Interviewer: The target is a DUF5071 domain-containing protein from an unclassified Mesorhizobium: MCREWSQMIDAQRLLPRSKRDVDSIPFIIKAGYPAIAPILDELLDWTADSNWPVARPLADFLVTLGHR

The starting nanobody, numbered sequentially, is: QVQLQESGGGLVQAGGSLRLSCTTSGFTVSTYHMSWFRQAPGEEREFVGAILRRSGYTDYADSVEGRFTISRDNAKNTFYLQMNSLKTEDTAVYYCARLRPGGRRISDPNSMDVWGQGTQVTVSS

Modelled complex:
């Protein structure tokens, strides 16, 4: 229980800080599922505009999770 | 029934401020990305800004960045456009819109599934 709360707090730190924060994406991919499970809904937000630099690499990664 | 209703438009002098509201019904405002667009006579609808459903992150067109602010009050099922330092070029009908599920671009009018009726903002010199 305490470990799961700590993992949720750590996962929040993986989120992009802006639409241009592409440097965050490799860390998100490296952490992977299930570590990013608590933030999946927020990661989907960052695909809200395909013109954003973070959108394409993040959407590509998230598609790999949905095919499981 | 899903509905969006804009309010707060009017006549204001250049340099002035105005706050628009978009009251939503039939859905929870925080479950969709929401956008503001505007349309001057003879022009296509132009993206103004948007707020993301989960994070509340806001994005703006370059022409309004630093002058306009979008916010949301989930308890009132309403989101807002605060317009400061208004210019005559901001004169338009302002629309709120909801991004359709699976929509690809919050900045693209063609990605929206529900529109308000619009509210007129007129900025006089």
């Amino acid at each position: 229980m305490c470990r799961e709360w700590s993992q949720m707090i750590d996962a929040q730190r993986l989120l992009p800080r802006s639409k241009r924060d592409v440097d965050s994406i490799p860390f998100i991919i490296k952490a992977g599922y299930p570590a990013i499970a608590p933030i999946l809904d927020e990661l989907l937000d960052w695909t809200a505009d395909s013109n954003w630099p973070v959108a394409r690499p993040l959407a590509d990664f998230l598609v790999t999770l949905g095919h499981r | 029934q899903v509905q969006l209703q804009e309010s707060g438009g009017g006549l204001v002098q250049a340099g002035g401020s105005l706050r628009l509201s978009c009251t939503t019904s039939g859905f929870t405002v925080s479950t969709y990305h929401m956008s503001w667009f505007r349309q001057a006579p003879g022009e296509e609808r132009e993206f103004v800004g948007a707020i993301l459903r989960r994070s509340g992150y806001t994005d703006y067109a370059d022409s309004v960045e630093g002058r306009f602010t979008i916010s949301r009050d989930n308890a009132k099922n309403t989101f807002y456009l605060q317009m400061n330092s208004l210019k005559t070029e901001d004169t338009a009908v302002y629309y709120c819109a909801r991004l359709r599920p699976g929509g690809r671009r919050i900045s693209d009018p063609n990605s929206m599934d529900v529109w308000g009726q619009g509210t007129q903002v007129t900025v006089s010199s």

Designer: Every structure and effect here comes from computational prediction, not measurement.

Interviewer: What is the verdict on the binder mutations R54Y and I106P?

Designer: Strongly detrimental, by prediction. Originally, R54 rests against target D41, E42 and D45, while I106 touches target A48, D49 and W52 and shares a backbone hydrogen bond with A48. The variant cannot be placed reliably. Proline may distort that backbone, but either mutation could be responsible.

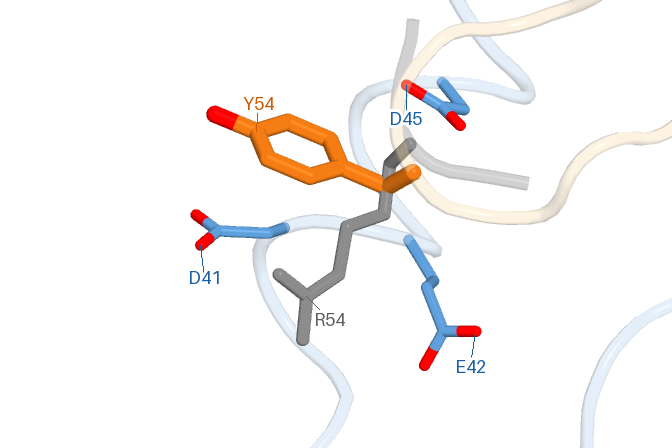
R54Y beside target D41, E42 and D45, with the old side chain gray, the new orange and target residues blue. The close-ups each come from a single predicted structure, whose polar contacts are dashed; the description keeps to bonds found in a majority of the models.

Interviewer: Tell me whether R53S with I106A affects binding.

Designer: It seems to: predicted binding weakens sharply, leaving no dependable pose. Serine cannot keep R53's salt bridge to target D45, and alanine offers target W52 much less hydrophobic surface.

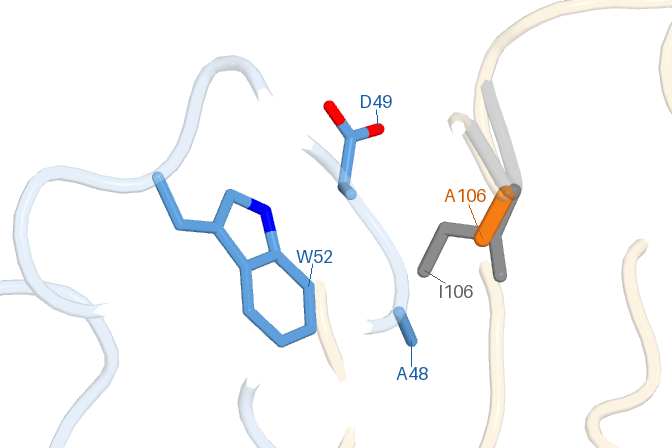
I106A beside target A48, D49 and W52.

Interviewer: Does binding survive H33L, R53D and R54Y intact?

Designer: No, it is predicted to weaken greatly. All three original residues contact target D45. The new arrangement is uncertain, but removing two positive charges and adding a negative one probably suits this acidic helix poorly.

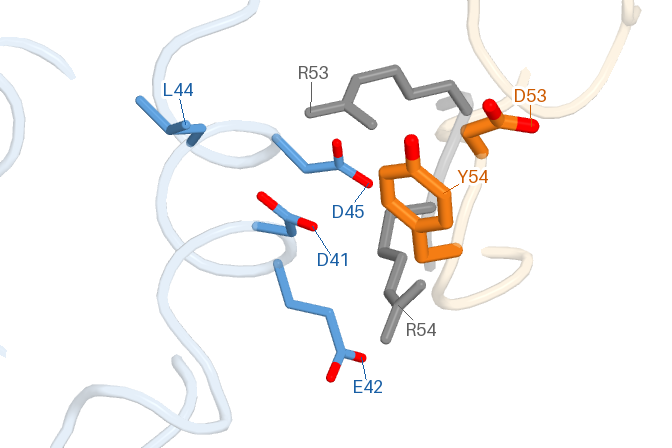
R54Y and R53D laid onto the earlier pose, near target D41, E42, L44 and D45.

Interviewer: Your verdict on S55G, Y57T and R105S?

Designer: Beneficial in the prediction, so this becomes the running best. Y57 lay against target W46 and W52; T57 keeps W46 and hydrogen-bonds to target D45. The backbones of binder residues 54 through 57 now all bond to D45, perhaps helped by glycine's flexibility, though R53's salt bridge disappears. S105 replaces a salt bridge to target D49 with a hydrogen bond. No single mutation can take the credit.

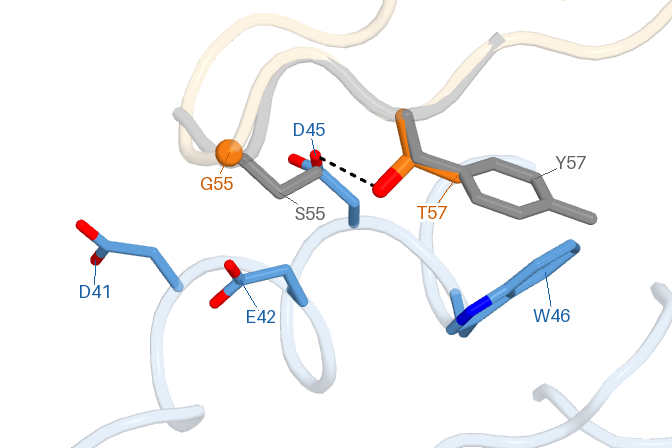
Y57T and S55G near target D41, E42, D45 and W46, with the old binder laid onto the new pose.

Interviewer: Tell me whether R53G, G103D and I106V change binding.

Designer: They seem to: modelled binding weakens. Valine still touches target W52 but no longer nestles against D49, and binder R54 loses its hold on target L44 and D45. Binder positions 53 and 103 only graze the target, so any effect from them may be indirect.

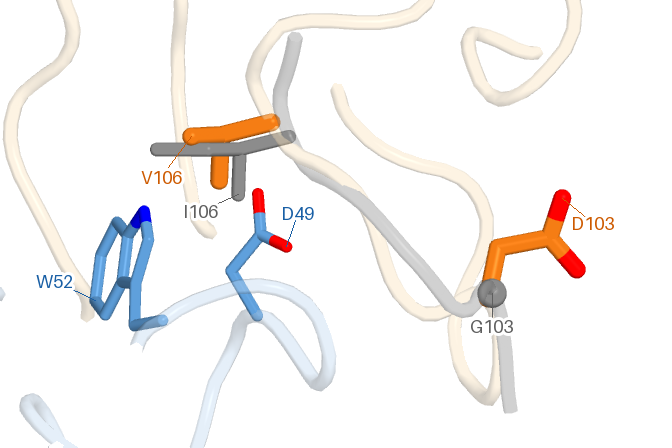
I106V and G103D with target D49 and W52.

Interviewer: Does binding withstand R54K and R104D?

Designer: No, the prediction is far weaker. K54 forms a salt bridge with target D41, but binder residues 54 through 57 lose their backbone bonds to target D45. D104 keeps the backbone bonds to target S50. New contacts elsewhere apparently cannot compensate, and the added negative charge may also hurt.

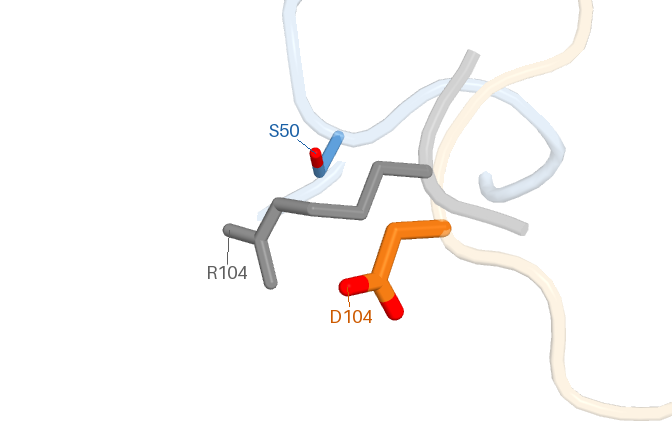
R104D beside target S50.

Interviewer: Verdict on H33N, L52F and S105E?

Designer: Detrimental, as modelled. F52 touches the same target residues as leucine, while N33 retreats from target A48. E105 bonds to target N51 instead of D49, possibly repelled by that aspartate. Binder I106 also loses target W52, although binder D62 gains a salt bridge to target R20.

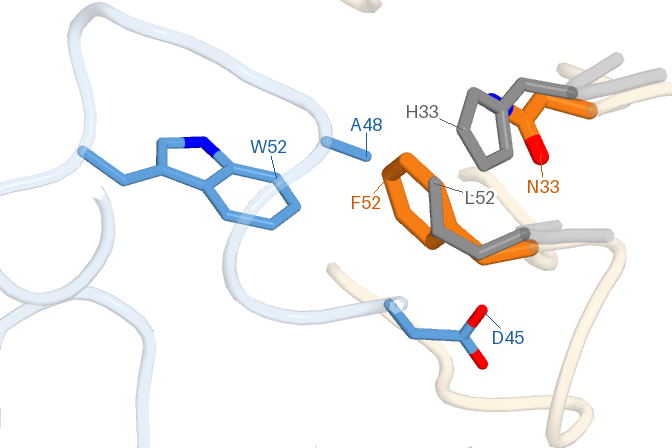
L52F and H33N with target D45, A48 and W52.

Interviewer: Tell me whether L52F, S105R and I106P affect binding.

Designer: Predicted binding falls steeply, and no trustworthy complex emerges. L52 and I106 both lean on target W52 in the running best, so a bulky ring and a rigid proline may spoil that shared fit.

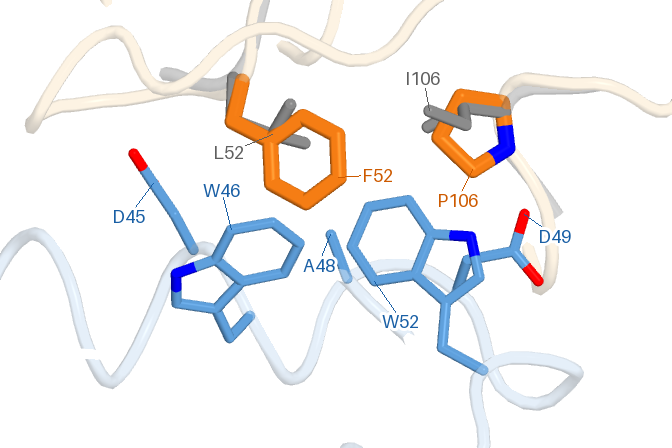
L52F and I106P laid onto the earlier pose, near target D45, A48, D49 and W52.

Interviewer: Does binding survive L52I, T57S and I106L?

Designer: No, it weakens greatly in the prediction, with the pose unresolved. These mutations look conservative, but isoleucine shifts a branch beside target D45, A48 and W52, and serine lacks the methyl that may help T57 fit against target W46.

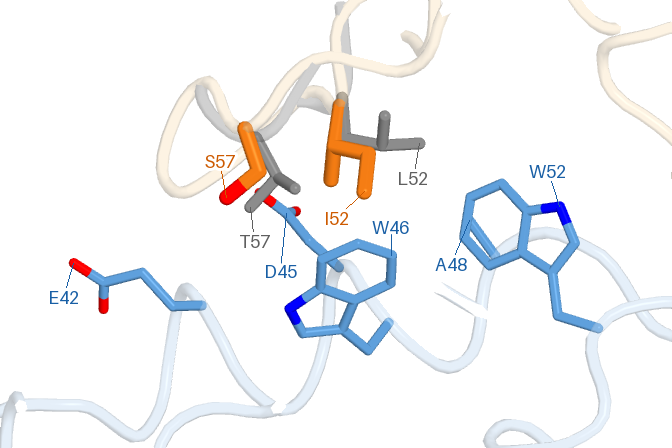
L52I and T57S laid onto the earlier pose, near target D45, W46, A48 and W52.

Interviewer: What is the verdict on S30N with H33N?

Designer: Beneficial, by prediction, and both join the running best. Binder position 30 has no stable target contact before or after, and N33 only brushes target A48, where histidine sat closely. The framework's D62 gains a salt bridge to target R20, but so does the weaker variant containing H33N. The contacts do not fully explain this gain.

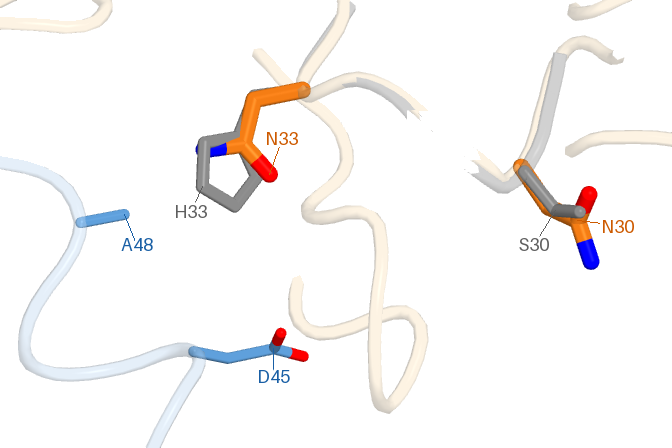
H33N and S30N with target D45 and A48.

Interviewer: Tell me whether G55N, D59W and R104F alter binding.

Designer: They seem to: computed binding drops sharply, without a credible pose. Tryptophan cannot preserve D59's salt bridge to target K19, and asparagine may strain the turn around target D45. R104 holds target S50 through its backbone, so phenylalanine's role is less clear.

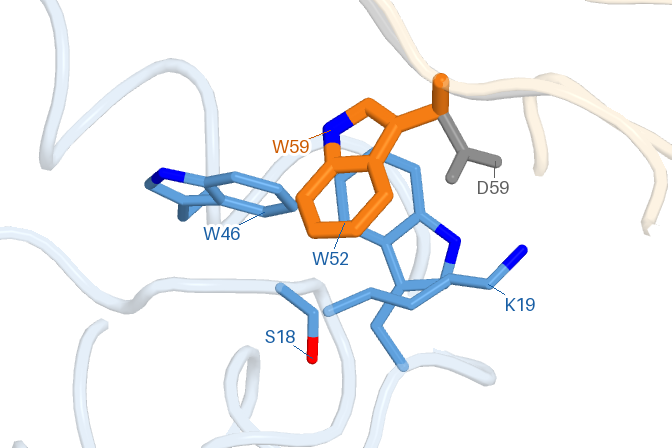
D59W laid onto the earlier pose, near target S18, K19, W46 and W52.

Interviewer: Does binding stay intact with the reversions N33H, G55S and S105R?

Designer: No, it is predicted to be much weaker. H33 regains target D45 and A48, S55 adds a hydrogen bond to D45, and R105 recovers its salt bridge to target D49. Yet binder G56 and T57 lose their backbone bonds to D45, and L52 loses target A48. The loop's geometry may matter more than the restored contacts.

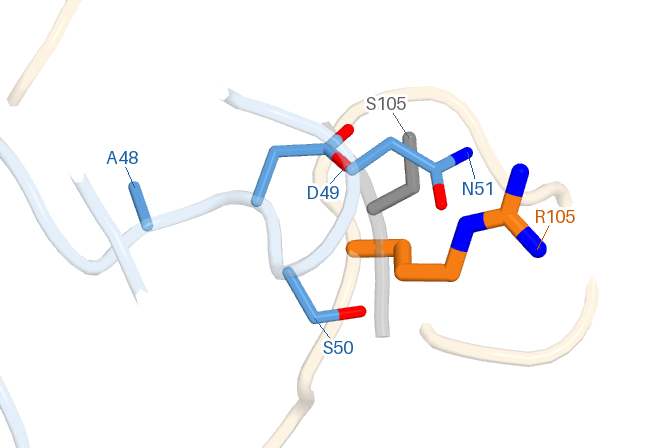
S105R beside target A48, D49, S50 and N51.

Interviewer: Verdict on L52H, R54Y and G103A?

Designer: Strongly detrimental in the model, which cannot settle on a placement. Histidine puts a polar ring where leucine meets target A48 and W52, and tyrosine removes a positive charge near target D41. Either could hurt, as could stiffening CDR3 with alanine.

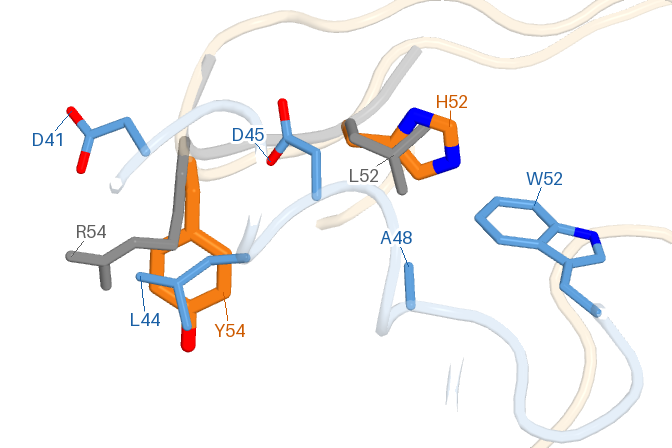
R54Y and L52H with target D41, L44, D45, A48 and W52.

Interviewer: Tell me whether M34V, R53Y and I106L affect binding.

Designer: They seem to: predicted binding improves, making this the running best. The contacts offer little explanation. Binder position 34 makes no lasting contact, and 53 still only skims target D45. L106 keeps target W52 and the backbone bond to target D49 but stops packing against D49, which also loses its bond to binder S105. Leucine's acceptance here suggests that L52I or T57S drives the earlier loss involving I106L, though the background differs.

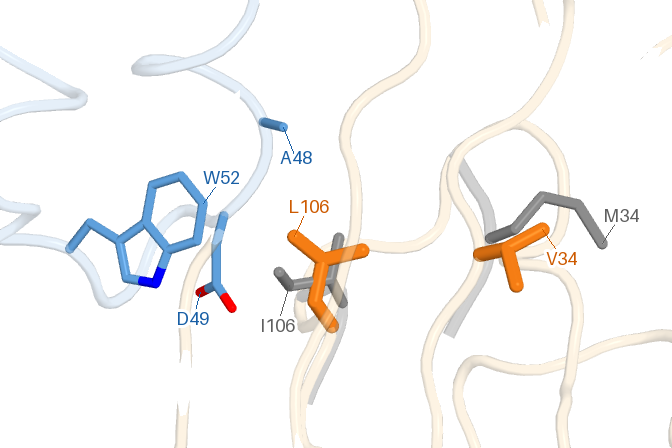
I106L and M34V with target A48, D49 and W52.

Interviewer: Does binding survive G55S with S105R intact?

Designer: No, modelled binding weakens. S55 adds contacts with target D41, E42 and D45, and R105 hydrogen-bonds to target N51, which serine hardly reached. These gains do not explain the decline, but this pair now appears in two weaker variants.

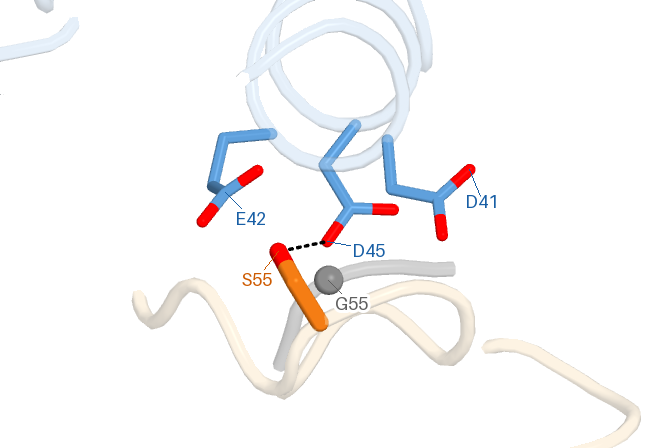
G55S beside target D41, E42 and D45.

Interviewer: Your verdict on L52I, G55I and L106F?

Designer: Strongly detrimental, by prediction, with no reliable structure. Isoleucine at 55 may crowd the turn around target D45, while the other mutations reshape two side chains that meet target W52.

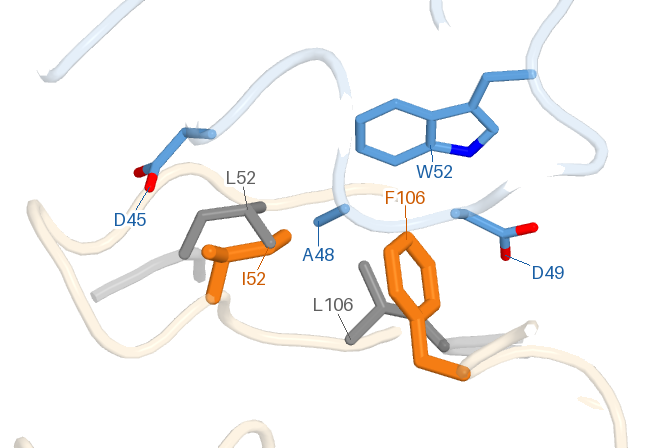
L106F and L52I with target D45, A48, D49 and W52.

Interviewer: Tell me whether T57Y with R104G changes binding.

Designer: Expected binding weakens greatly, and the pose becomes uncertain. Tyrosine probably cannot reproduce threonine's close hydrogen bond to target D45, and glycine may loosen the backbone that pairs with target S50.

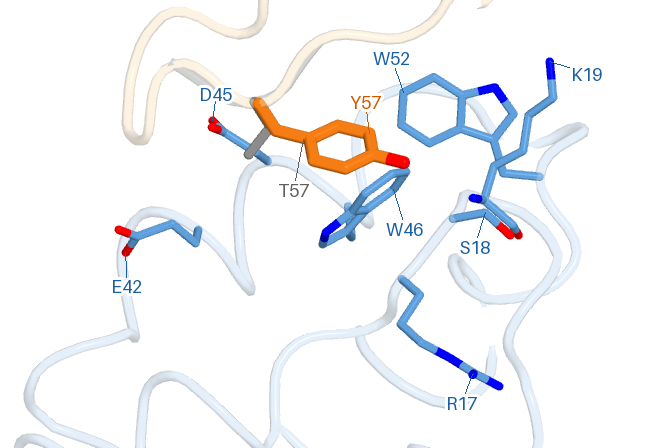
T57Y laid onto the earlier pose, near target K19, E42, D45, W46 and W52.

Interviewer: Which design is best overall?

Designer: The one carrying S30N, H33N, M34V, R53Y, S55G, Y57T, R105S and I106L. Its interface is confidently modelled, and its predicted binding is far better than the start's.

Its sequence is: QVQLQESGGGLVQAGGSLRLSCTTSGFTVNTYNVSWFRQAPGEEREFVGAILYRGGTTDYADSVEGRFTISRDNAKNTFYLQMNSLKTEDTAVYYCARLRPGGRSLSDPNSMDVWGQGTQVTVSS

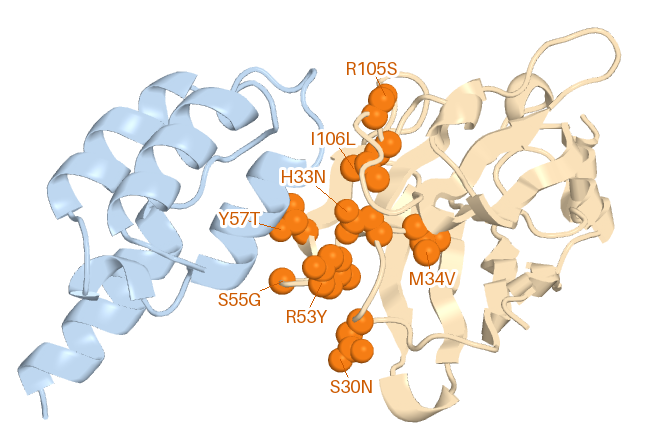
The final complex, with the target pale blue, the binder pale orange and mutated side chains as orange spheres.

Interviewer: What does this target want from a binder?

Designer: The predictions favor a CDR2 turn whose backbone cradles target D45, with arginine at 54 against target D41 and L44, glycines at 55 and 56, and threonine at 57 supplying another hydrogen bond. They favor aliphatic side chains against target W52: leucine at 52, and leucine or isoleucine at 106. The binder's acidic D59 and D62 pair with target K19 and R20, while its backbone at 104 and 106 holds target S50 and D49.

Variants with rings at 52 or 54, larger residues at 55, proline at 106 or new acidic residues in CDR3 are all predicted to fare worse. Because the mutations come in groups, these are cautions rather than isolated effects. Salt bridges from binder positions 53 and 105 appear dispensable, and the predictions favor preserving the backbone's fit around target D45 over simply adding contacts.